Nanobody designs against a Faecalibacterium Hpt domain

Target, an Hpt domain from Faecalibacterium: MNGDYNNVLSRFYDEAMIKRLLGRFIGDTSFRALEQAMAEGDVQAAFNAAHTLRGVCQSLSFTQLCGTLDPITEALRGGNIAAAAADMDKAKREYDVTLSAIRACMEN

Starting nanobody, numbered sequentially along the chain: QVQLVESGGGLVQAGGSLRLSCAASGFTVSSNLMYWYRQAPGKEREWVAAIWRDGNRIEYADSVKGRFTISRDNAKNTVYLQMNSLKPEDTAVYYCYVIRGGLYWGQGTQVTVSA

A model of the two together, with the target as the first chain:
């Protein structure tokens, strides 16, 4: 009973919390900020944006995008914008796929 | 409409030289961090060189330092990669790359260095 009761409550809170976090992901501007900072060559701003986006992805268990953002974030932490830039195509594709999936989920 | 078009690749013997060009349109090359990358068959894309907006900050991968020189001509809106003392391991497709409101690669130019 106590285990089943806790599972039911976790399921309800997980759904509401998940939708709230997905809404925050759609409203998050960190990917755009990352692109802009990289265009300008501003390594610190790029790191800050990548770090924020990775944190959101970790909270939502977007494992593929997290896996791509990890090396980008660490390259930027070390000041290596060129290494980060090489992986941005993959990150953009995974970000766009994630957004499409979230929008489909929230419309239901 | 950002576009990047590379040219200047070809077949060259080891020790030889080539100069690659990256003609840009849809933006001014002096307004962006610009990159050269390369990709050998079966390998991941590898960074080669970068030139910052002010043109005074330039960086190279360790494997090409002292042999390759990145430069640009703002009047022609073109970035260059001068490659000297070429080695067979420099054989790759060379790409110009820019991040500007999107991610843009050129189509690439093949460089083949024979022993």
């Amino acid at each position: 009973m106590n285990g089943d009761y806790n599972n039911v409550l976790s399921r309800f809170y997980d759904e509401a919390m998940i939708k709230r976090l997905l809404g925050r992901f759609i409203g998050d501007t960190s990917f755009r900020a990352l692109e802009q900072a990289m265009a300008e060559g501003d390594v610190q701003a790029a790191f800050n944006a990548a770090h924020t986006l990775r944190g959101v992805c970790q909270s939502l268990s977007f494992t593929q995008l997290c896996g791509t953002l990890d090396p980008i974030t660490e390259a930027l932490r070390g000041g290596n914008i060129a290494a980060a830039a090489a992986d941005m195509d993959k990150a953009k594709r995974e970000y766009d796929v994630t957004l499409s999936a979230i929008r489909a989920c929230m419309e239901n | 409409q950002v576009q990047l078009v590379e040219s200047g690749g070809g077949l060259v013997q080891a020790g030889g030289s080539l100069r690659l060009s990256c003609a840009a349109s849809g933006f001014t090359v002096s307004s962006n961090l610009m990159y050269w990358y390369r990709q050998a068959p079966g390998k991941e894309r590898e960074w080669v060189a970068a030139i910052w907006r002010d043109g005074n900050r330039i960086e190279y991968a360790d494997s090409v330092k002292g042999r390759f020189t990145i430069s640009r001509d703002n009047a022609k809106n073109t970035v260059y990669l001068q490659m000297n003392s070429l080695k067979p391991e420099d054989t790759a497709v060379y790409y110009c790359y820019v991040i500007r409101g999107g991610l843009y690669w050129g189509q690439g130019t093949q460089v083949t260095v024979s022993a």

Every structure here is predicted, and every verdict on binding is computed from those models rather than measured.

1. Relative to the starting sequence, L33W with Y35D is predicted to weaken the association greatly. In the binder's CDR1, L33 makes a backbone-to-backbone hydrogen bond with target A39 and rests against target G41 and I81, while Y35 covers target A82 and A85. The mutant cannot be placed reliably on the target. A bulky indole may crowd this patch, or a carboxylate may sit badly against the alanines, but the effects cannot be separated. The starting sequence remains the parent sequence, the one on which the next design is built.

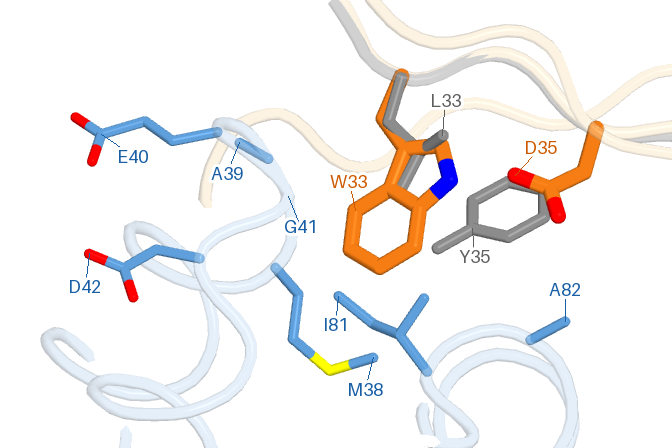
L33W and Y35D overlaid on the parent's pose near target A39, G41, I81 and A82, with old side chains gray, new ones orange and target residues blue. Throughout, dashed lines are the polar contacts of just the one model drawn; some don't hold up in repeat predictions, and the text doesn't count them.

2. The prediction for L33N with W52F is that the pair seems to hurt binding badly. Binder L33 and the CDR2 residue W52 both lean on target I81, and the mutant has no dependable pose. A polar amide and a smaller ring plausibly leave that isoleucine with too little nonpolar cover. Neither mutation is kept.

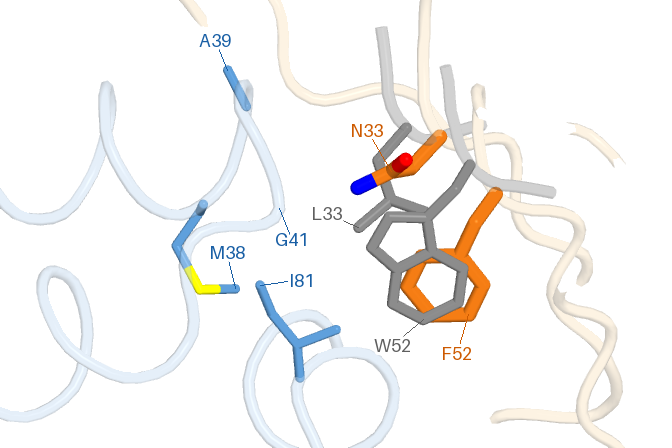
L33N and W52F with target M38, A39, G41 and I81.

3. With N32V and G101R, predicted affinity for the target increases. In CDR1, N32 hydrogen-bonds to the backbone of target A39, whereas valine only grazes that residue. Position 101 in CDR3 has no consistent target contact in this model as either glycine or arginine. These contacts do not explain the gain, and neither mutation can be credited alone. Both enter the parent sequence.

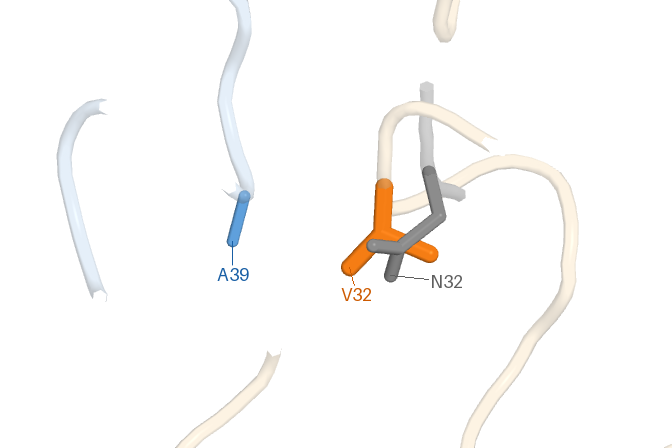
N32V beside target A39.

4. Relative to the parent sequence, R100L strengthens the modelled association. The CDR3 arginine has no lasting contact with the target, and leucine just brushes target E35 and A39. A little extra nonpolar surface beside the helix may help, although such light contact is a thin explanation. R100L is carried forward.

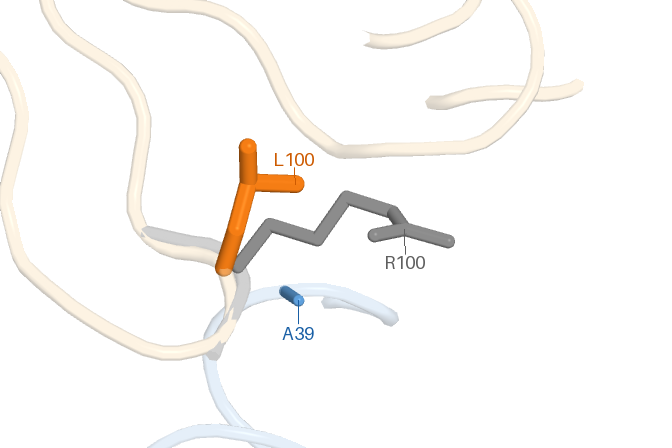
R100L beside target A39.

5. In the model, W52Y with I99E seems to hurt binding severely. Binder W52 hydrogen-bonds to the backbone of target G41 and lies against G41 and I81, while I99 in CDR3 nestles among target E35, M38, A85 and M88. No reliable pose emerges for the mutant. Glutamate would bring a charge into a mostly nonpolar site beside another acid, a likely penalty, though the loss of tryptophan may also contribute. The parent sequence stands.

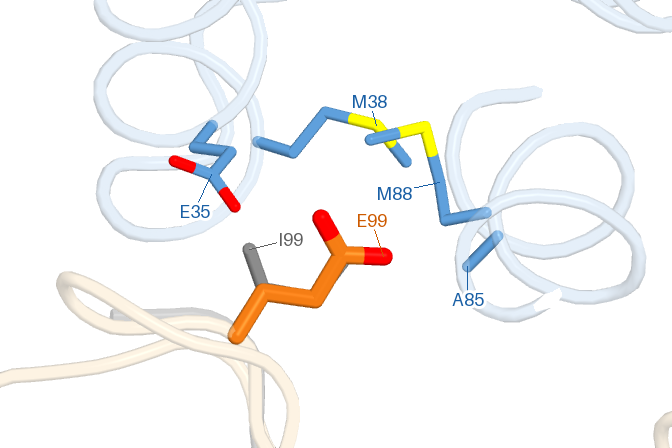
I99E among target E35, M38, A85 and M88.

6. With Y35R and Y97L, affinity is expected to fall sharply. Both binder tyrosines lie on target A85, with Y35 also reaching target A82 and Y97, in CDR3, hydrogen-bonding to the A85 backbone. The mutant's placement is too uncertain to read contacts from. Leucine cannot supply that side-chain hydrogen bond, and arginine is probably a poor partner for two alanines. Both mutations are dropped.

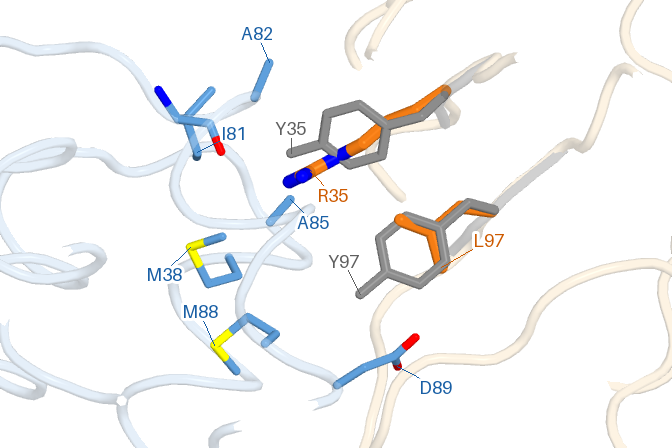
Y35R and Y97L overlaid on the parent's pose near target A82, A85, M88 and D89.

7. Compared with the parent sequence, W52Y with L103F weakens the predicted association. In CDR3, phenylalanine retains the leucine's contacts with target M88, D89 and K92 and adds target F31 and E35. Binder Y52 still meets target G41, but loses both the hydrogen bond to it and the contact with target I81. The losses at 52 may outweigh the wider contact at 103, or the phenyl ring may itself be unhelpful. The design is set aside.

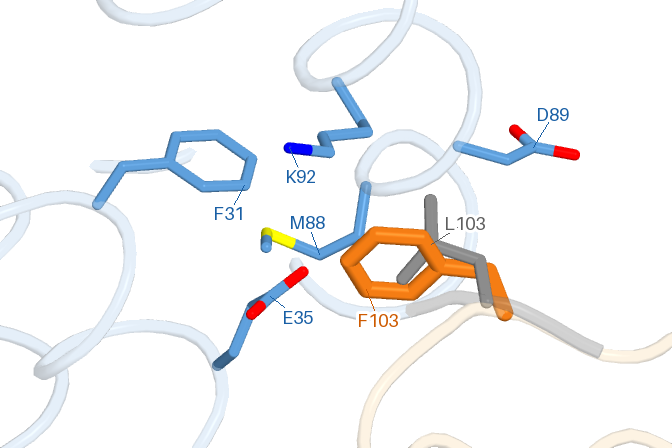
L103F with target F31, E35, M88, D89 and K92.

8. The computed verdict on L33M with L103Q is that the pair seems to help binding. Methionine preserves the backbone hydrogen bond with target A39 and the packing against target G41 and I81. Glutamine stays against target M88, D89 and K92 and adds a hydrogen bond to target E35, although binder W105 loses its packing against D89. An amide plausibly suits this partly charged site better than leucine, but its share of the gain is not isolated. Both mutations join the parent sequence.

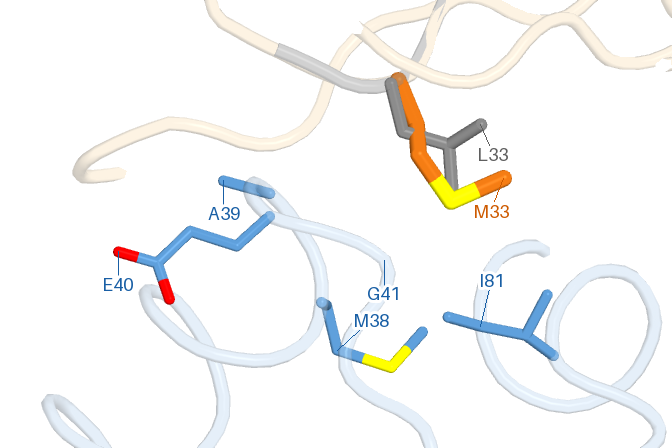
L33M with target M38, A39, E40, G41 and I81.

9. Given Y35F and I99P, modelled affinity drops steeply. Phenylalanine covers target A82 and A85 as tyrosine does. Proline, however, keeps only target M38 from the isoleucine's site, giving up E35, A85 and M88, and binder R101 loses a contact it makes with target R32 in the parent. This points toward proline, which can also distort a backbone, without clearing Y35F. Neither is retained.

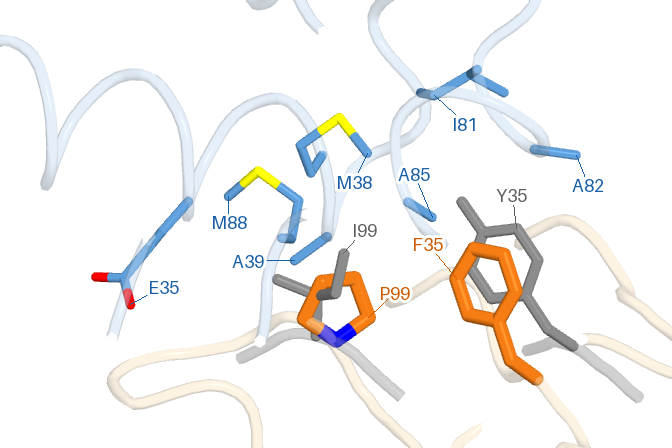
I99P and Y35F with target E35, M38, A82, A85 and M88.

10. Relative to the parent sequence, I58L leaves the predicted association about the same. Neither side chain at this CDR2 position touches the target consistently, so a neutral result is reasonable for an exchange of similar residues. Binder R53 gains a hydrogen bond to the backbone of target E40, with no evident benefit. The parent sequence keeps I58.

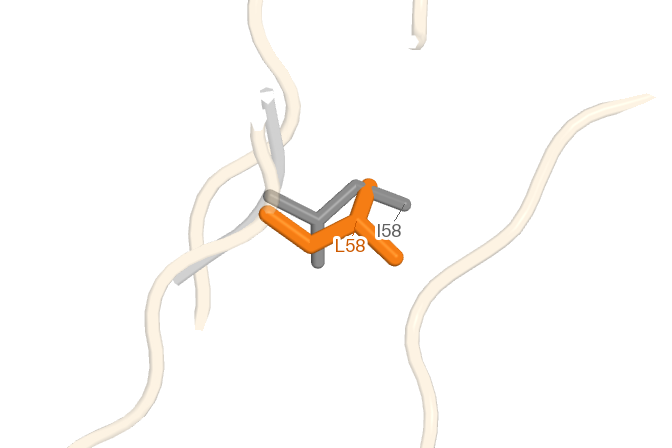
I58L, with no target residue near enough to be drawn.

11. By the prediction, W52L with G102N seems to hurt binding greatly. Leucine only skims target E40 and G41, losing the tryptophan's hydrogen bond to G41 and its contact with target I81. In CDR3, the backbone of G102 hydrogen-bonds to target E35, whereas asparagine makes only glancing contact with target E35 and K92. Either loss could account for the result, and the design is discarded.

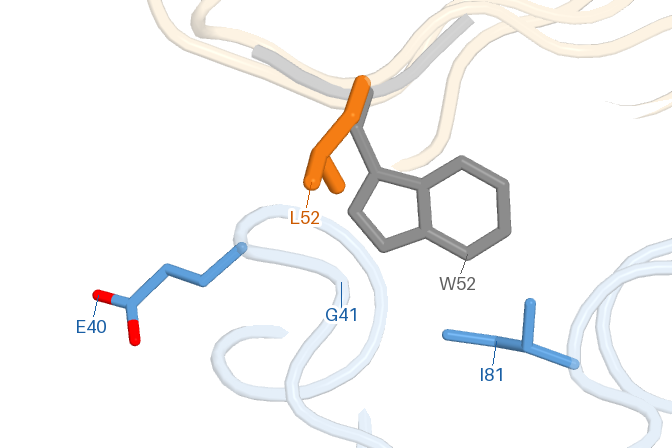
W52L with target E40, G41 and I81.

12. With R53H and R101E, computed affinity decreases by a wide margin. Binder R53 in CDR2 lies against target E40, which histidine hardly reaches. Binder R101 rests on target R32 despite their like charges, and glutamate, which might look like the better partner, only grazes target R32 and E35. The whole pose shifts as well. Removing positive charge near the target's glutamates may be responsible, but neither site can be singled out. Both arginines stay.

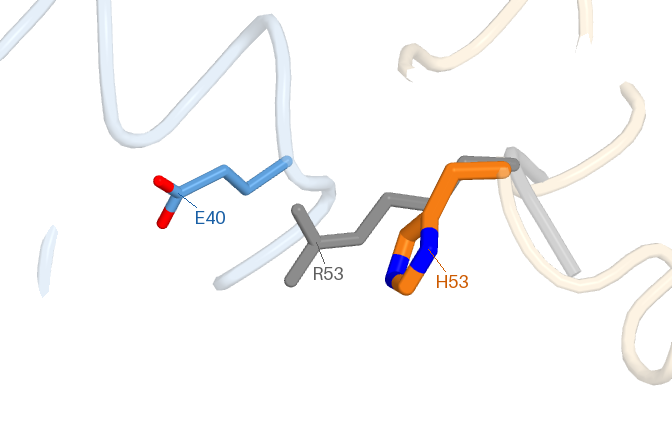
R53H beside target E40.

13. Against the parent sequence, G102Y greatly weakens the modelled association. The backbone hydrogen bond to target E35 disappears, tyrosine finds no stable contact in return, and binder R101 comes away from target R32. As a single mutation, this shows that position 102 matters in its own right. Glycine may permit a loop shape or a close approach that a side chain obstructs. G102 is retained.

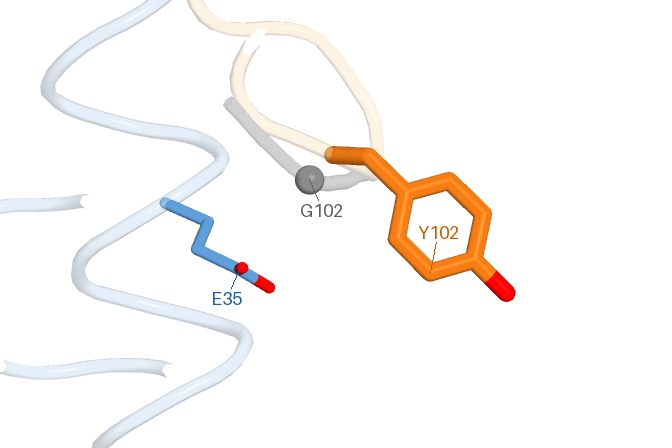
G102Y near target E35.

14. The model's reading of I99F with R101K is that the pair seems to hurt binding severely. In the parent, I99 fits among target E35, M38, A85 and M88, and R101 meets target R32. The mutant yields no trustworthy pose. A rigid ring may be too large for the isoleucine's site even though it is nonpolar, but an effect of the lysine cannot be excluded. The parent sequence is unchanged.

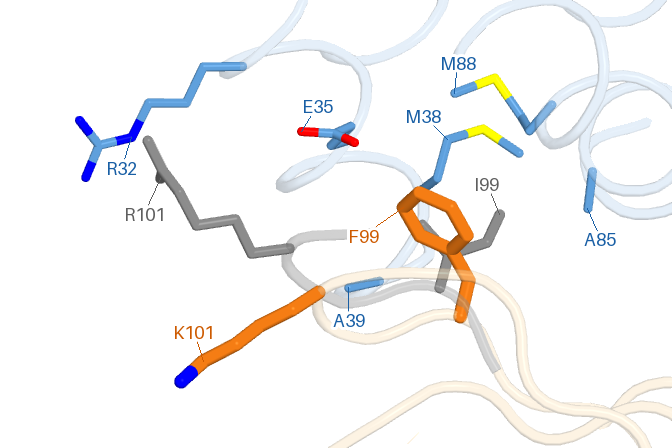
I99F and R101K with target R32, E35, M38, A85 and M88.

15. With Y97H and G102A, affinity is predicted to be much lower. Histidine still touches target A85 but lacks the tyrosine's hydrogen bond to its backbone, and alanine loses the glycine's hydrogen bond to target E35. Binder I99 also slips off target E35, and binder Q103 off target K92, suggesting that these modest substitutions unsettle much of CDR3. Neither is carried forward.

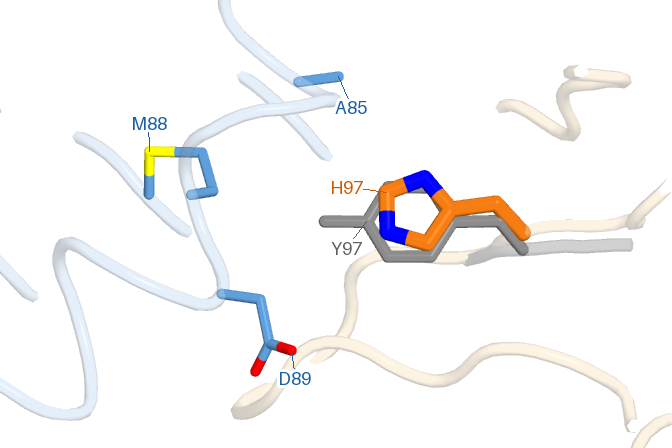
Y97H with target A85, M88 and D89.

16. Relative to the parent sequence, G102R is computed to weaken the association greatly. Although arginine could in principle pair with target E35, it makes only marginal contact there, and the backbone hydrogen bond is gone. Binder Q103 also loses its packing against target D89. Backbone geometry appears to matter more here than a complementary charge, and the glycine stays.

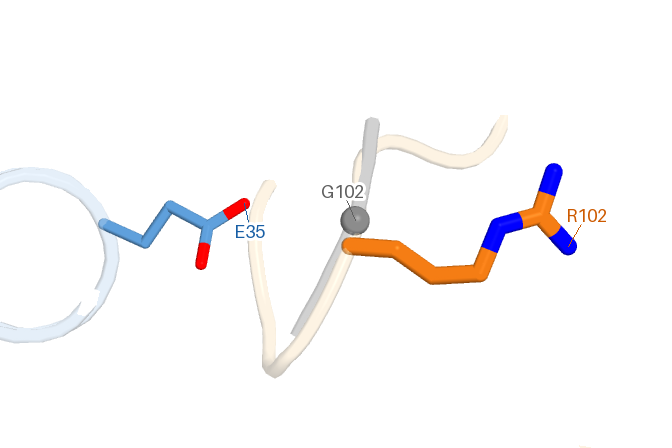
G102R near target E35.

17. In the prediction, S31D with G102D seems to hurt binding. Position 31 in CDR1 only brushes target A39 with either side chain. Binder D102 forms a salt bridge with target K92, but it sits close to the like charge of target E35 and no longer makes the backbone hydrogen bond. The salt bridge may explain why the loss is smaller than in the other designs that replace G102, though S31D could play a part. Both mutations are left behind.

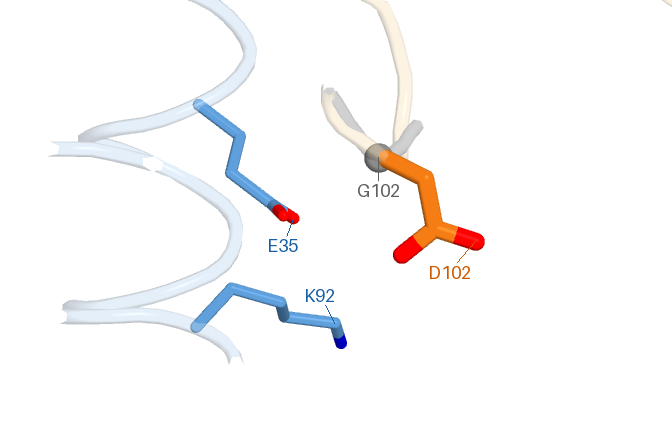
G102D with target E35 and K92.

18. Given V32P and Y97N, expected affinity falls a long way. Binder V32 sits against target A39 in the parent, while proline scarcely reaches it. Asparagine, probably too short to stand in for tyrosine, loses both the packing and the hydrogen bond at target A85. Binder Y37 also loses its hydrogen bond to the target A82 backbone, and binder Q103 lets go of target E35 and K92, so the disruption extends beyond the mutated sites. The design is not adopted.

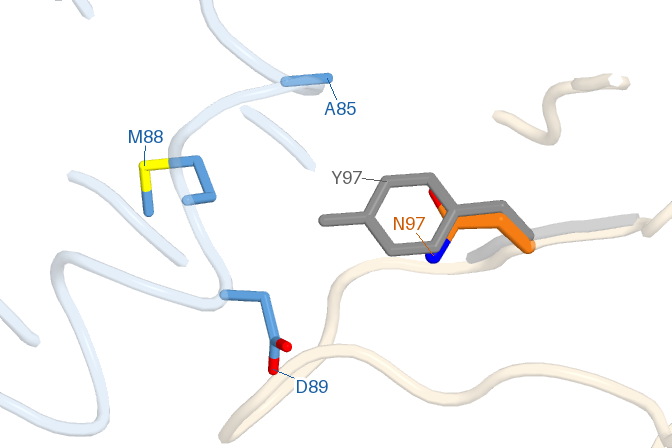
Y97N with target A85, M88 and D89.

19. Compared with the parent sequence, Y35K greatly weakens the predicted association. The tyrosine ring that covers target A82 and A85 gives way to a flexible, charged chain, and no convincing pose remains. This single mutation agrees with the paired designs containing Y35D and Y35R, suggesting that the alanine patch disfavors charge of either sign. Y35 is kept.

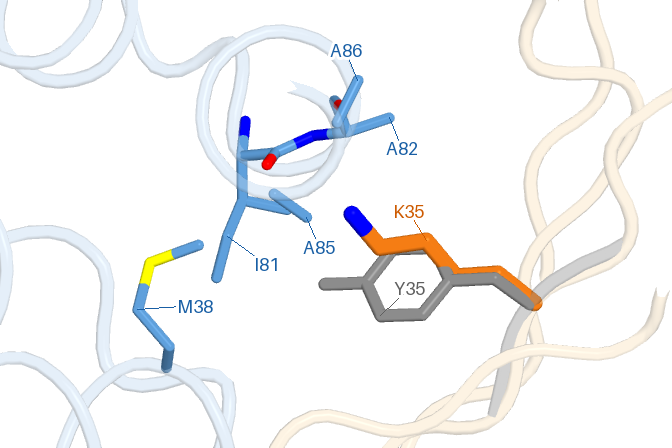
Y35K overlaid on the parent's pose near target I81, A82, A85 and A86.

The best design overall is design 8, which carries N32V, L33M, R100L, G101R and L103Q. It is predicted to bind far better than the starting nanobody, with moderate confidence in the modelled interface.

Final sequence: QVQLVESGGGLVQAGGSLRLSCAASGFTVSSVMMYWYRQAPGKEREWVAAIWRDGNRIEYADSVKGRFTISRDNAKNTVYLQMNSLKPEDTAVYYCYVILRGQYWGQGTQVTVSA

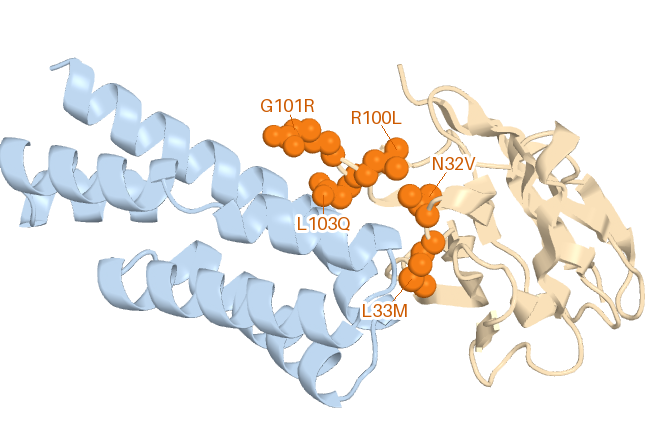
The whole final complex, with the target pale blue, the binder pale orange and side chains that differ from the start shown as orange spheres.

The predictions favor a binder that covers the target's nonpolar helical surface at M38, A39, I81, A82, A85 and M88 while hydrogen-bonding to nearby backbone. At binder position 99 they favor isoleucine, a medium-sized aliphatic side chain. They favor an uncharged aromatic ring at 35, and tyrosine at 97 and tryptophan at 52, which combine packing with hydrogen bonds to the backbones of target A85 and G41, respectively. Methionine or leucine at 33 covers target G41 and I81 while its backbone pairs with target A39. The binder's framework adds Y37 and W47 around target A82 and W105 at target D89, although these are never varied.

Toward the charged edge of the site, the predictions favor glycine at binder position 102 and glutamine at 103, both hydrogen-bonded to target E35. The best design also has arginines at 53 and 101, valine at 32 and leucine at 100, the last of which helps on its own despite little contact.

The clearest things to avoid are a side chain at binder position 102 and a charge at 35, since single mutations support both. Designs with glutamate, proline or phenylalanine at 99, smaller residues at 52 or 97, or histidine at 53 with glutamate at 101 also fare poorly in the predictions, but that evidence comes from paired mutations and is less certain for any one position.